User: My target is a histidine kinase/HSP90-like ATPase domain-containing protein from Helcococcus. How does the starting design, a 91-residue minibinder, sit on it?

Target: MDNIKIDLPSNPQYLQMLRLSTASIANKVGFDIDKVEDVKVVVSEIFTYLLPDNDRILVNFDLSEKGLSICFVRNKIEKEEGLNDANFEIKKQILLYLSDDLQLEDEKITVIINKE

Starting design: MSKSDEEERAEAIELVLDAIFDAMRRRKKYEKNTEDPEALYRDILKDALKYLRVFRAIYKDILDDDDFEYILEKIKEEAIELFEELEKEKQ

Folding the sequences together gives this model.
Amino acid sequence: MDNIKIDLPSNPQYLQMLRLSTASIANKVGFDIDKVEDVKVVVSEIFTYLLPDNDRILVNFDLSEKGLSICFVRNKIEKEEGLNDANFEIKKQILLYLSDDLQLEDEKITVIINKE
Amino acid sequence: MSKSDEEERAEAIELVLDAIFDAMRRRKKYEKNTEDPEALYRDILKDALKYLRVFRAIYKDILDDDDFEYILEKIKEEAIELFEELEKEKQ
Repeated sequence: MDNIKIDLPSNPQYLQMLRLSTASIANKVGFDIDKVEDVKVVVSEIFTYLLPDNDRILVNFDLSEKGLSICFVRNKIEKEEGLNDANFEIKKQILLYLSDDLQLEDEKITVIINKE
Repeated sequence: MSKSDEEERAEAIELVLDAIFDAMRRRKKYEKNTEDPEALYRDILKDALKYLRVFRAIYKDILDDDDFEYILEKIKEEAIELFEELEKEKQ
């Protein structure tokens, strides 16, 4: 099982780099084109959600024959401003639909997306 | 229950449009200095259509095909507007 870590400043300018890296990783795992786009959307939404509250975001990809487990580690605990609860609820529905498991914890967010 | 079907439909349409437009506008905001506005435009539209596909599944019992055609037309209009803004800001 391969593990790939991408440690990024919490800055929107790195979103496209993360999306491209995610596409490459998903292709390596063997996702078809439509699934690759699903993974990109999921990663994009979670990274964006984490931007305001963190200095750095560590994205940890665990590759297997079944698919991907992606863990977003929060590098800094920030006060929640309560800004994005309603907006996040509908986006959470997208994440839940596109993924096989989603775990939201104080120190990390883990998403599992399987190939089938 | 307490809401009419028409009120529930209107609220769902607004929710879907708000979520999709927010995602489209965030991409433009984050990548406004792009060297290739046409590529960004296509990528934004592709993501928006993926969201629409997901929302078709989620809201299938509330929204019908005409509702989703309306939403699609609004996404196309928003995409064109975003592209024009990207071209102007690049000047």

Reply: All structures and binding effects here are computed, and none is an experimental measurement. Two binder helices lie against a largely helical surface. On the first, Tyr30 rests against the target's Pro12, Leu15, Thr48 and Leu51, while Asp22 and Arg26 form salt bridges with target Lys91 and Glu45. On the second, Tyr51, Val54 and Phe55 gather around target Ile94, with charged residues pairing up nearby.

User: Does Arg26→Ile/Asp43→Tyr/Tyr51→Met weaken the interaction?

Reply: Yes, it is predicted to weaken it greatly, leaving no reliable pose. The mutant gives up Arg26's salt bridge to target Glu45, Asp43's to target Arg19, and Tyr51's hydrogen bond to that same glutamate. Any of these losses could matter. The starting design remains the parent, the best so far.

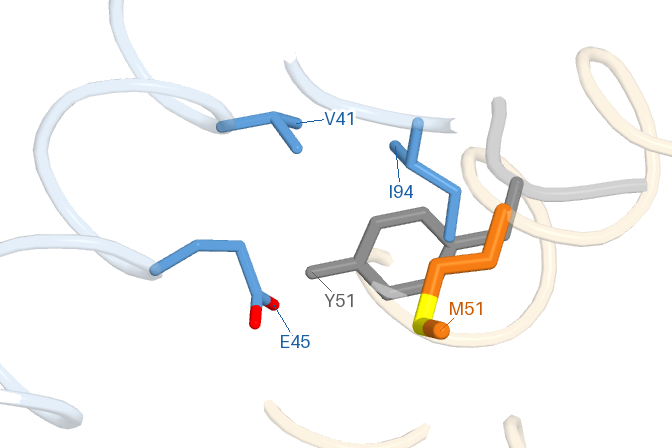
Tyr51→Met beside target Val41, Glu45 and Ile94, with the old side chain gray, the new one orange and target residues blue. Only one of the repeated predictions is pictured each time, with dashes for its possible hydrogen bonds; the text follows the consensus of the predictions, so the two can differ.

User: I need a binder at least as good as the parent. Does Ala23→Val/Lys46→Tyr/Ala57→Val clear that bar?

Reply: No, it falls short in the predictions. Val23 reaches target Lys91, and Val57 meets target Tyr97 as alanine does. Tyr46 still touches target Glu37 but cannot form lysine's salt bridge. The added bulk or the lost charge may be responsible.

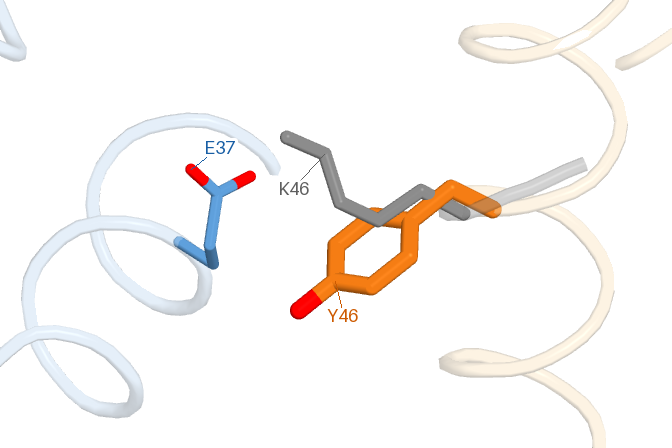
Lys46→Tyr beside target Glu37.

User: Briefly, how does Asp22→Ala/Glu31→Asp/Tyr51→Phe change binding?

Reply: It erodes predicted binding severely, and the binder's placement becomes uncertain. Ala22 cannot pair with target Lys91, and Phe51 keeps the ring but lacks the hydroxyl that bonds to target Glu45. Glu31 only grazes target Gln16 in the parent, making its substitution a less obvious suspect.

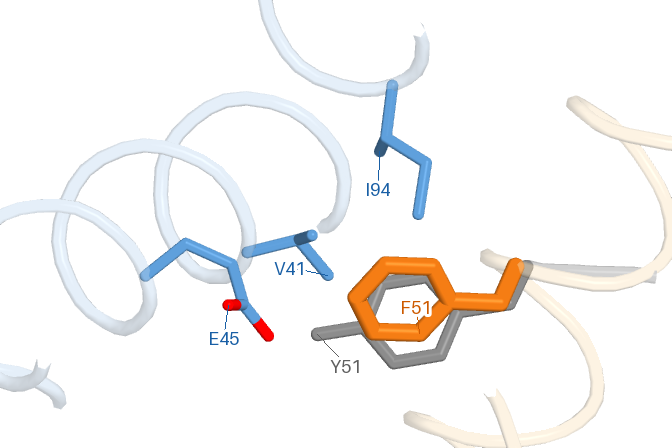
Tyr51→Phe laid onto the parent's pose, near target Val41, Glu45 and Ile94.

User: Would Asp47→Glu/Tyr51→Met/Tyr59→Thr hurt how the binder sticks?

Reply: Yes, it's predicted to hurt badly, with no dependable docking. Glu47 keeps the charge that pairs with target Arg19 but changes its reach, and Tyr59 is peripheral. Tyr51 is again replaced, suggesting that its fit against target Val41, Glu45 and Ile94 matters, though no mutant changes it alone.

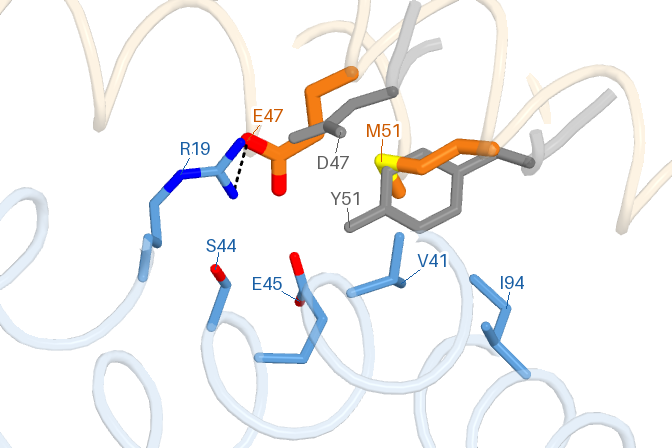
Asp47→Glu/Tyr51→Met near target Arg19, Val41, Glu45 and Ile94.

User: Would Lys50→Ile/Arg53→Tyr/Phe55→Glu likely compromise the binder's hold?

Reply: Yes, the modelled hold is far poorer, and no convincing complex emerges. In the parent, Lys50 pairs with target Asp34 and Asp38, and Arg53 with Asp34. Both charges go, while Glu55 puts an acid where phenylalanine covers the target's nonpolar Ile90 and Ile94, which is probably costly.

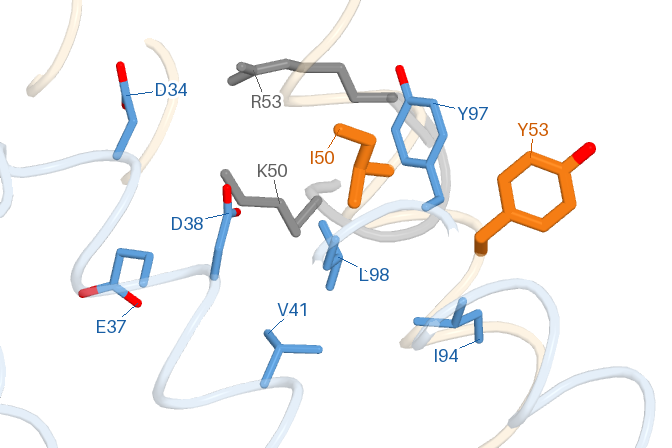
Lys50→Ile/Arg53→Tyr near target Asp34, Asp38, Val41 and Tyr97.

User: Does Ala19→Gly/Arg27→Met/Asp47→Ser weaken the interaction?

Reply: Yes, sharply, by prediction. Gly19 loses target Ile90, and Ser47 loses the salt bridge to target Arg19. Met27 removes a like charge beside that arginine but scarcely reaches it. Although binder Glu31 picks up the arginine, Asp22 releases target Lys91, and Tyr30 slips off target Thr48 and Leu51.

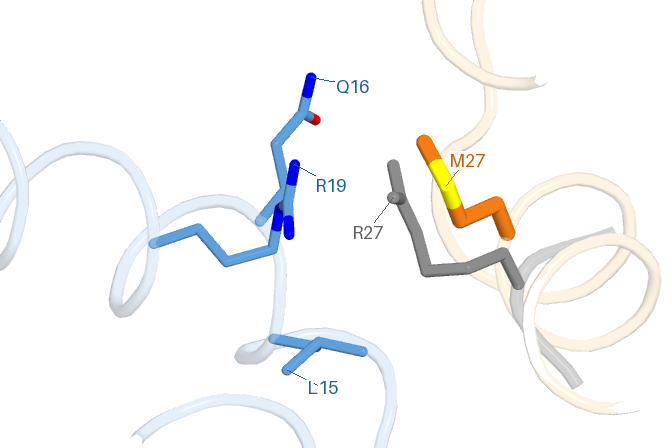
Arg27→Met near target Leu15, Gln16 and Arg19.

User: Is Leu15→Phe/Ala19→Glu/Asp43→His at least as good as the parent?

Reply: No, it is predicted to fall far short, without a trustworthy pose. Binder Leu15 and Ala19 both face target Ile90, so a bulky ring and an acid may fit poorly there. His43 also gives up the negative charge that pairs with target Arg19.

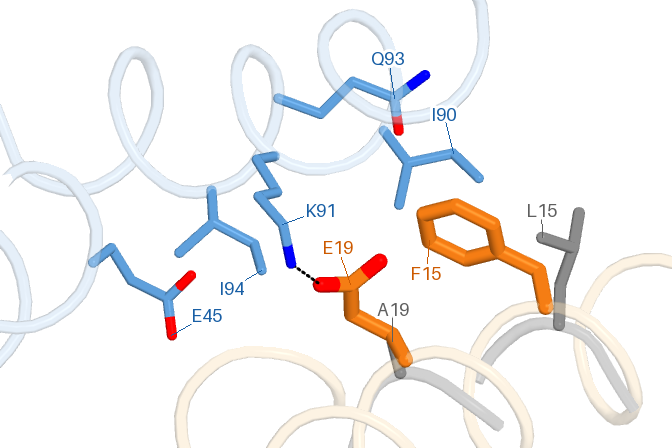
Ala19→Glu/Leu15→Phe near target Ile90, Lys91 and Ile94.

User: What does Lys46→Gln/Asp47→Tyr/Lys50→Glu do to binding?

Reply: Computed binding drops steeply, and the docking is unresolved. The original residues pair with target Glu37, Arg19 and the Asp34–Asp38 patch, respectively. All those pairings are removed, and Glu50 would face acids that probably repel it.

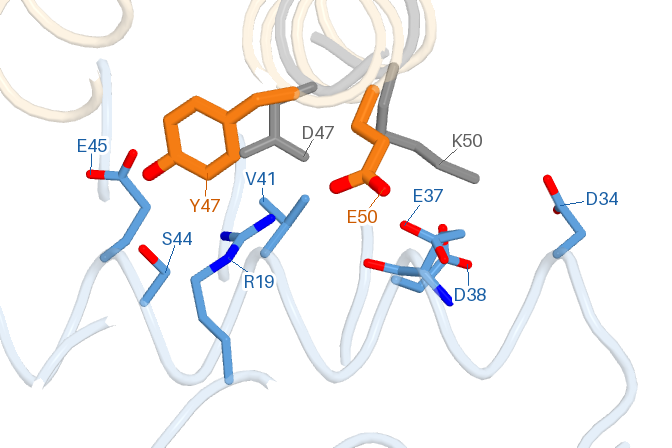
Lys50→Glu/Asp47→Tyr laid onto the parent's pose, near target Arg19, Asp34, Glu37 and Asp38.

User: Would Leu15→Gln/Arg53→Ile/Ile58→Gln hurt binding?

Reply: Yes, it's expected to hurt. Gln15 loses a faint contact with target Ile90, Ile53 cannot bridge to target Asp34, and Gln58 only brushes target Gln93, which isoleucine lies against. Binder Asp43 also lets go of target Arg19. New contacts with target Val41 apparently do not compensate.

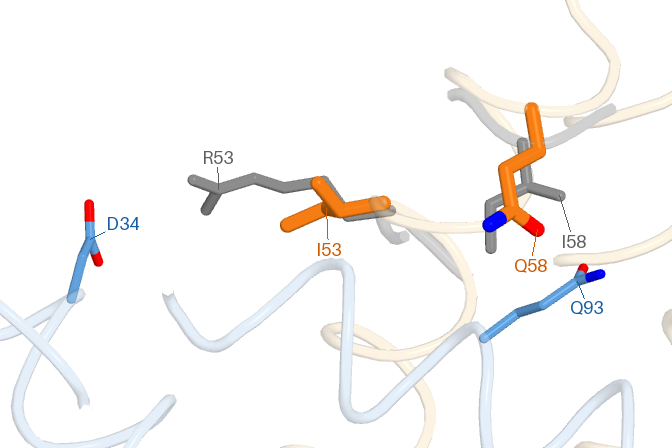
Ile58→Gln/Arg53→Ile near target Gln93 and Asp34.

User: Would Val16→Ser/Glu31→Ser/Val54→Ala compromise the hold?

Reply: Unlikely; the predicted hold stays about the same. Binder positions 16 and 31 contribute little contact to begin with. Ala54 keeps target Ile94 and Tyr97 but loses Leu98. Elsewhere, gains at target Gln16 and Val41 may offset losses at Ile90 and Arg19. The parent is unchanged.

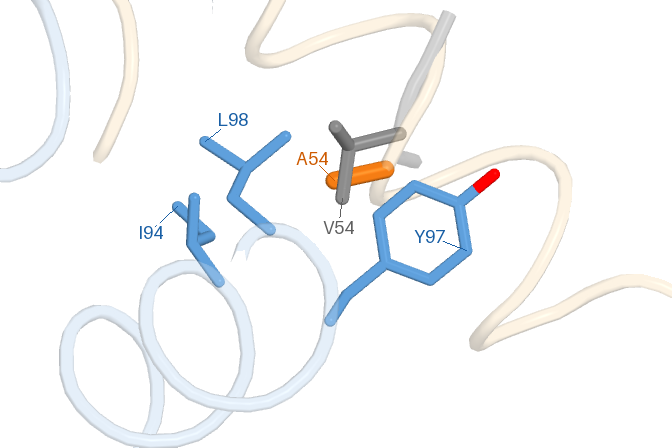
Val54→Ala near target Ile94, Tyr97 and Leu98.

User: Does Ala19→Ile/Lys46→Asn/Val54→Ala weaken the interaction?

Reply: No, the predicted interaction tightens, and this mutant becomes the parent. Ile19 offers target Ile90 a larger nonpolar surface, and Ala54 still meets target Ile94 and Tyr97. Binder Asp47 and Lys50 now touch target Val41, and Ile58 reaches target Ile94. Closer nonpolar contact may outweigh the salt bridges lost from position 46 to target Glu37 and from Asp22 to target Lys91, but no one substitution can take the credit.

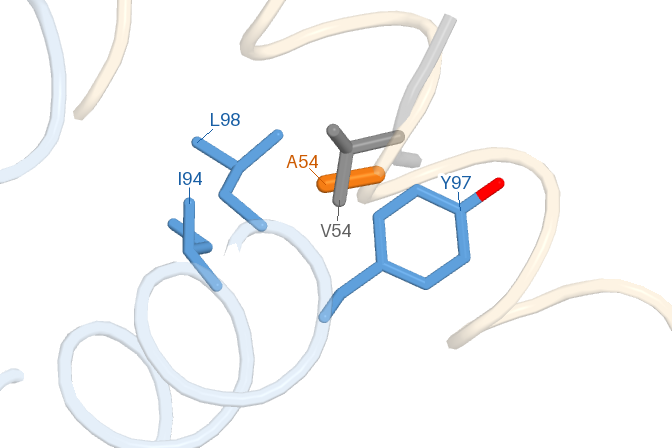
Val54→Ala against target Ile94, Tyr97 and Leu98.

User: Does Leu15→Thr/Arg27→Glu/Asn46→Arg at least match this new parent?

Reply: No, it is predicted to fall well below it. Thr15 keeps target Ile90, Glu27 turns a like-charge encounter with target Arg19 into a salt bridge, and Arg46 reaches target Glu37. Binder Tyr30 loses target Leu51, but the contacts do not explain so large a drop.

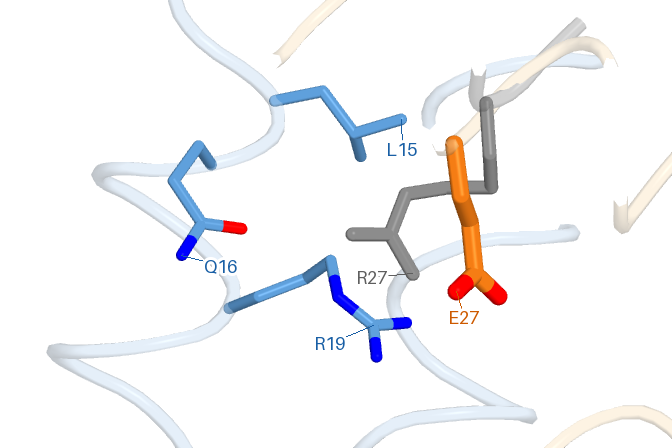
Arg27→Glu near target Leu15, Gln16 and Arg19.

User: How does Arg27→Asp/Tyr30→Phe/Glu31→Tyr change binding?

Reply: It erodes modelled binding. The short Asp27 hardly reaches target Arg19, where arginine lies alongside it. Phe30 keeps target Pro12 and Leu15 but loses Leu51, while Tyr31 preserves the contact with target Gln16. Thinner coverage of this patch is a plausible cause.

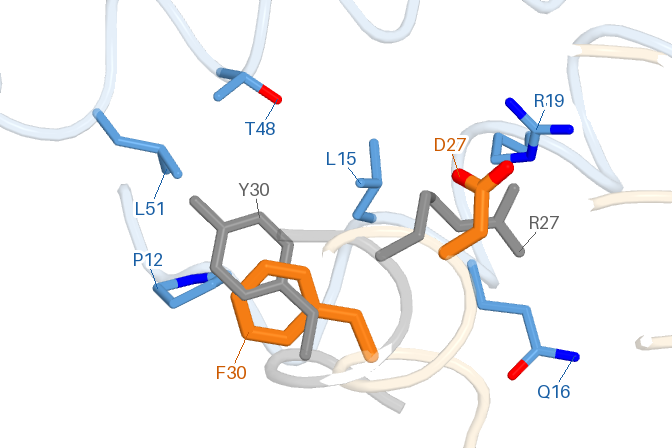
Tyr30→Phe/Arg27→Asp near target Pro12, Leu15, Arg19 and Leu51.

User: Would Leu15→Met/Tyr30→Arg/Tyr59→Glu hurt how it sticks?

Reply: Yes, it's predicted to hurt a great deal, and no clear binding mode remains. Arg30 brings a charge to the nonpolar patch of target Pro12, Leu15 and Leu51, probably a poor exchange for a ring. The other substitutions alter residues beside target Ile90, and Glu59 adds a charge there too.

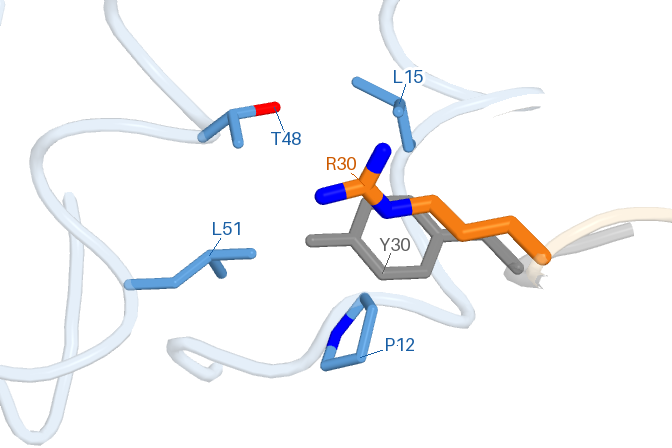
Tyr30→Arg near target Pro12, Leu15, Thr48 and Leu51.

User: Would Ile19→Leu/Asp43→Phe/Ala57→Arg compromise the hold?

Reply: Yes, the predicted hold is much weaker, with the pose in doubt. Phe43 cannot pair with target Arg19, and Arg57 may crowd target Tyr97, where alanine fits. Leu19 is a mild change beside target Ile90, but its own effect cannot be separated.

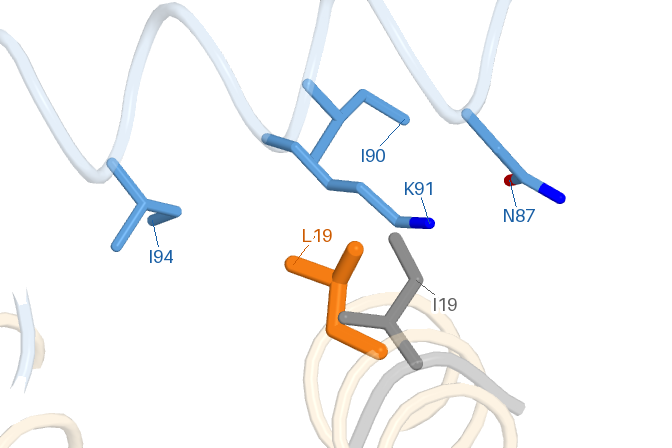
Ile19→Leu near target Asn87, Ile90, Lys91 and Ile94.

User: Does Leu15→Tyr/Lys50→Tyr/Ala54→Thr weaken the interaction?

Reply: Yes, the predictions show a large loss and no settled placement. The parent's Lys50 bridges to target Asp34 and Asp38 and lies against Glu37 and Val41, where a rigid ring may not fit. Tyr15 and Thr54 add polar groups beside target Ile90 and Ile94, respectively.

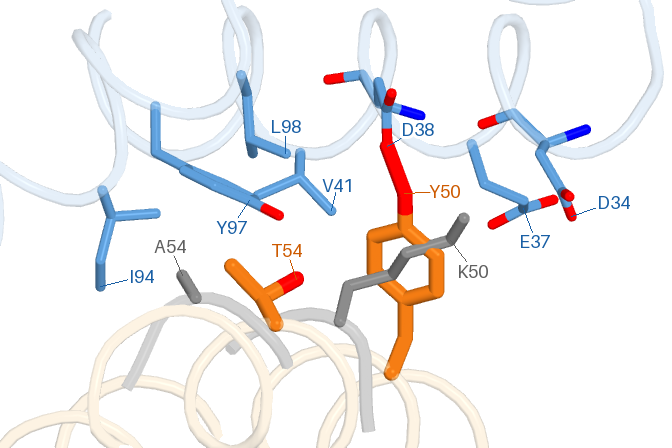
Lys50→Tyr/Ala54→Thr near target Asp34, Asp38, Val41, Ile94 and Tyr97.

User: Does Arg27→Glu/Asp43→Thr/Arg53→Glu clear the bar set by the parent?

Reply: No, it is predicted to miss by a wide margin, with no credible docking. Glu27 could in principle pair with target Arg19, but Thr43 surrenders an existing bridge to it. Glu53 would probably be repelled by target Asp34 and Asp38, both partners of the parent's arginine.

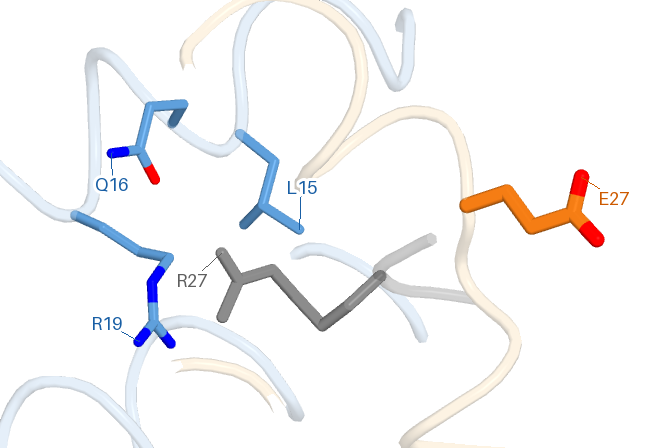
Arg27→Glu laid onto the parent's pose, near target Leu15, Gln16 and Arg19.

User: How does Asp22→Glu/Lys50→Ser/Arg53→Lys change binding?

Reply: It boosts predicted binding, making this mutant the parent. The longer Glu22 restores the salt bridge to target Lys91. Ser50 gives up lysine's bridges but hydrogen-bonds to target Asp38 and still touches Val41, while Lys53 keeps a bridge to that aspartate. Binder Ile19, Arg27 and Asn46 also gain contacts with target Asn87, Gln16 and Glu37, respectively. The substitutions' separate shares are unknown.

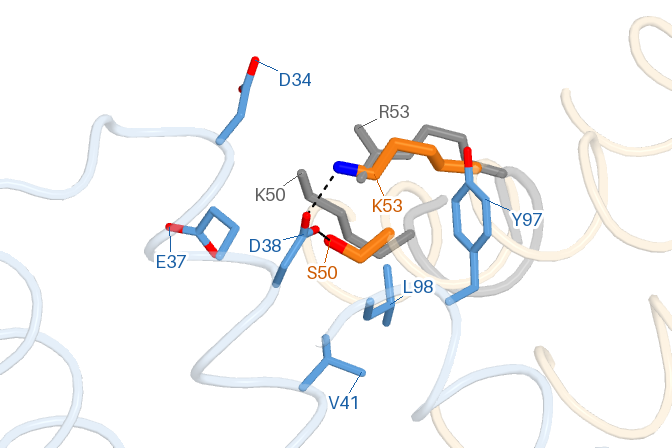
Lys50→Ser/Arg53→Lys near target Asp34, Glu37, Asp38 and Val41.

User: Which design is best overall?

Reply: That last mutant, which carries Ala19→Ile/Asp22→Glu/Lys46→Asn/Lys50→Ser/Arg53→Lys/Val54→Ala. It is predicted to bind far better than the starting design, with a confidently modelled interface.

Final design: MSKSDEEERAEAIELVLDIIFEAMRRRKKYEKNTEDPEALYRDILNDALSYLKAFRAIYKDILDDDDFEYILEKIKEEAIELFEELEKEKQ

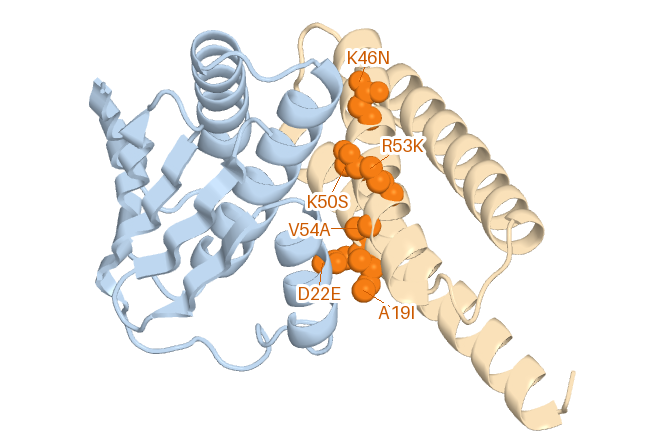
The final complex, with the target pale blue, the binder pale orange and side chains that differ from the start as orange spheres.

User: What does this target want from a binder?

Reply: Since every mutant combines substitutions, the lessons for single positions are inferences. The predictions favor nonpolar cover of the target's Ile90, Ile94 and Tyr97, supplied by binder Ile19, Phe55 and Ile58, with small alanines at 54 and 57. They also favor two binder tyrosines: Tyr30 on the target's Pro12, Leu15 and Leu51, and Tyr51 on its Val41 and Ile94, hydrogen-bonded to its Glu45.

Around these, the favored binder has acids at 43 and 47 for target Arg19, Glu22 for target Lys91, Arg26 for target Glu45, and Ser50 and Lys53 for target Asp38. It keeps Arg27, which hydrogen-bonds to target Gln16 despite the like charge nearby.

The predictions argue against charges on the nonpolar patches, acids or bulky rings at binder positions 50 and 53, and replacing Tyr51 or Asp43. Nor do they simply reward salt bridges, since both improved mutants give some up.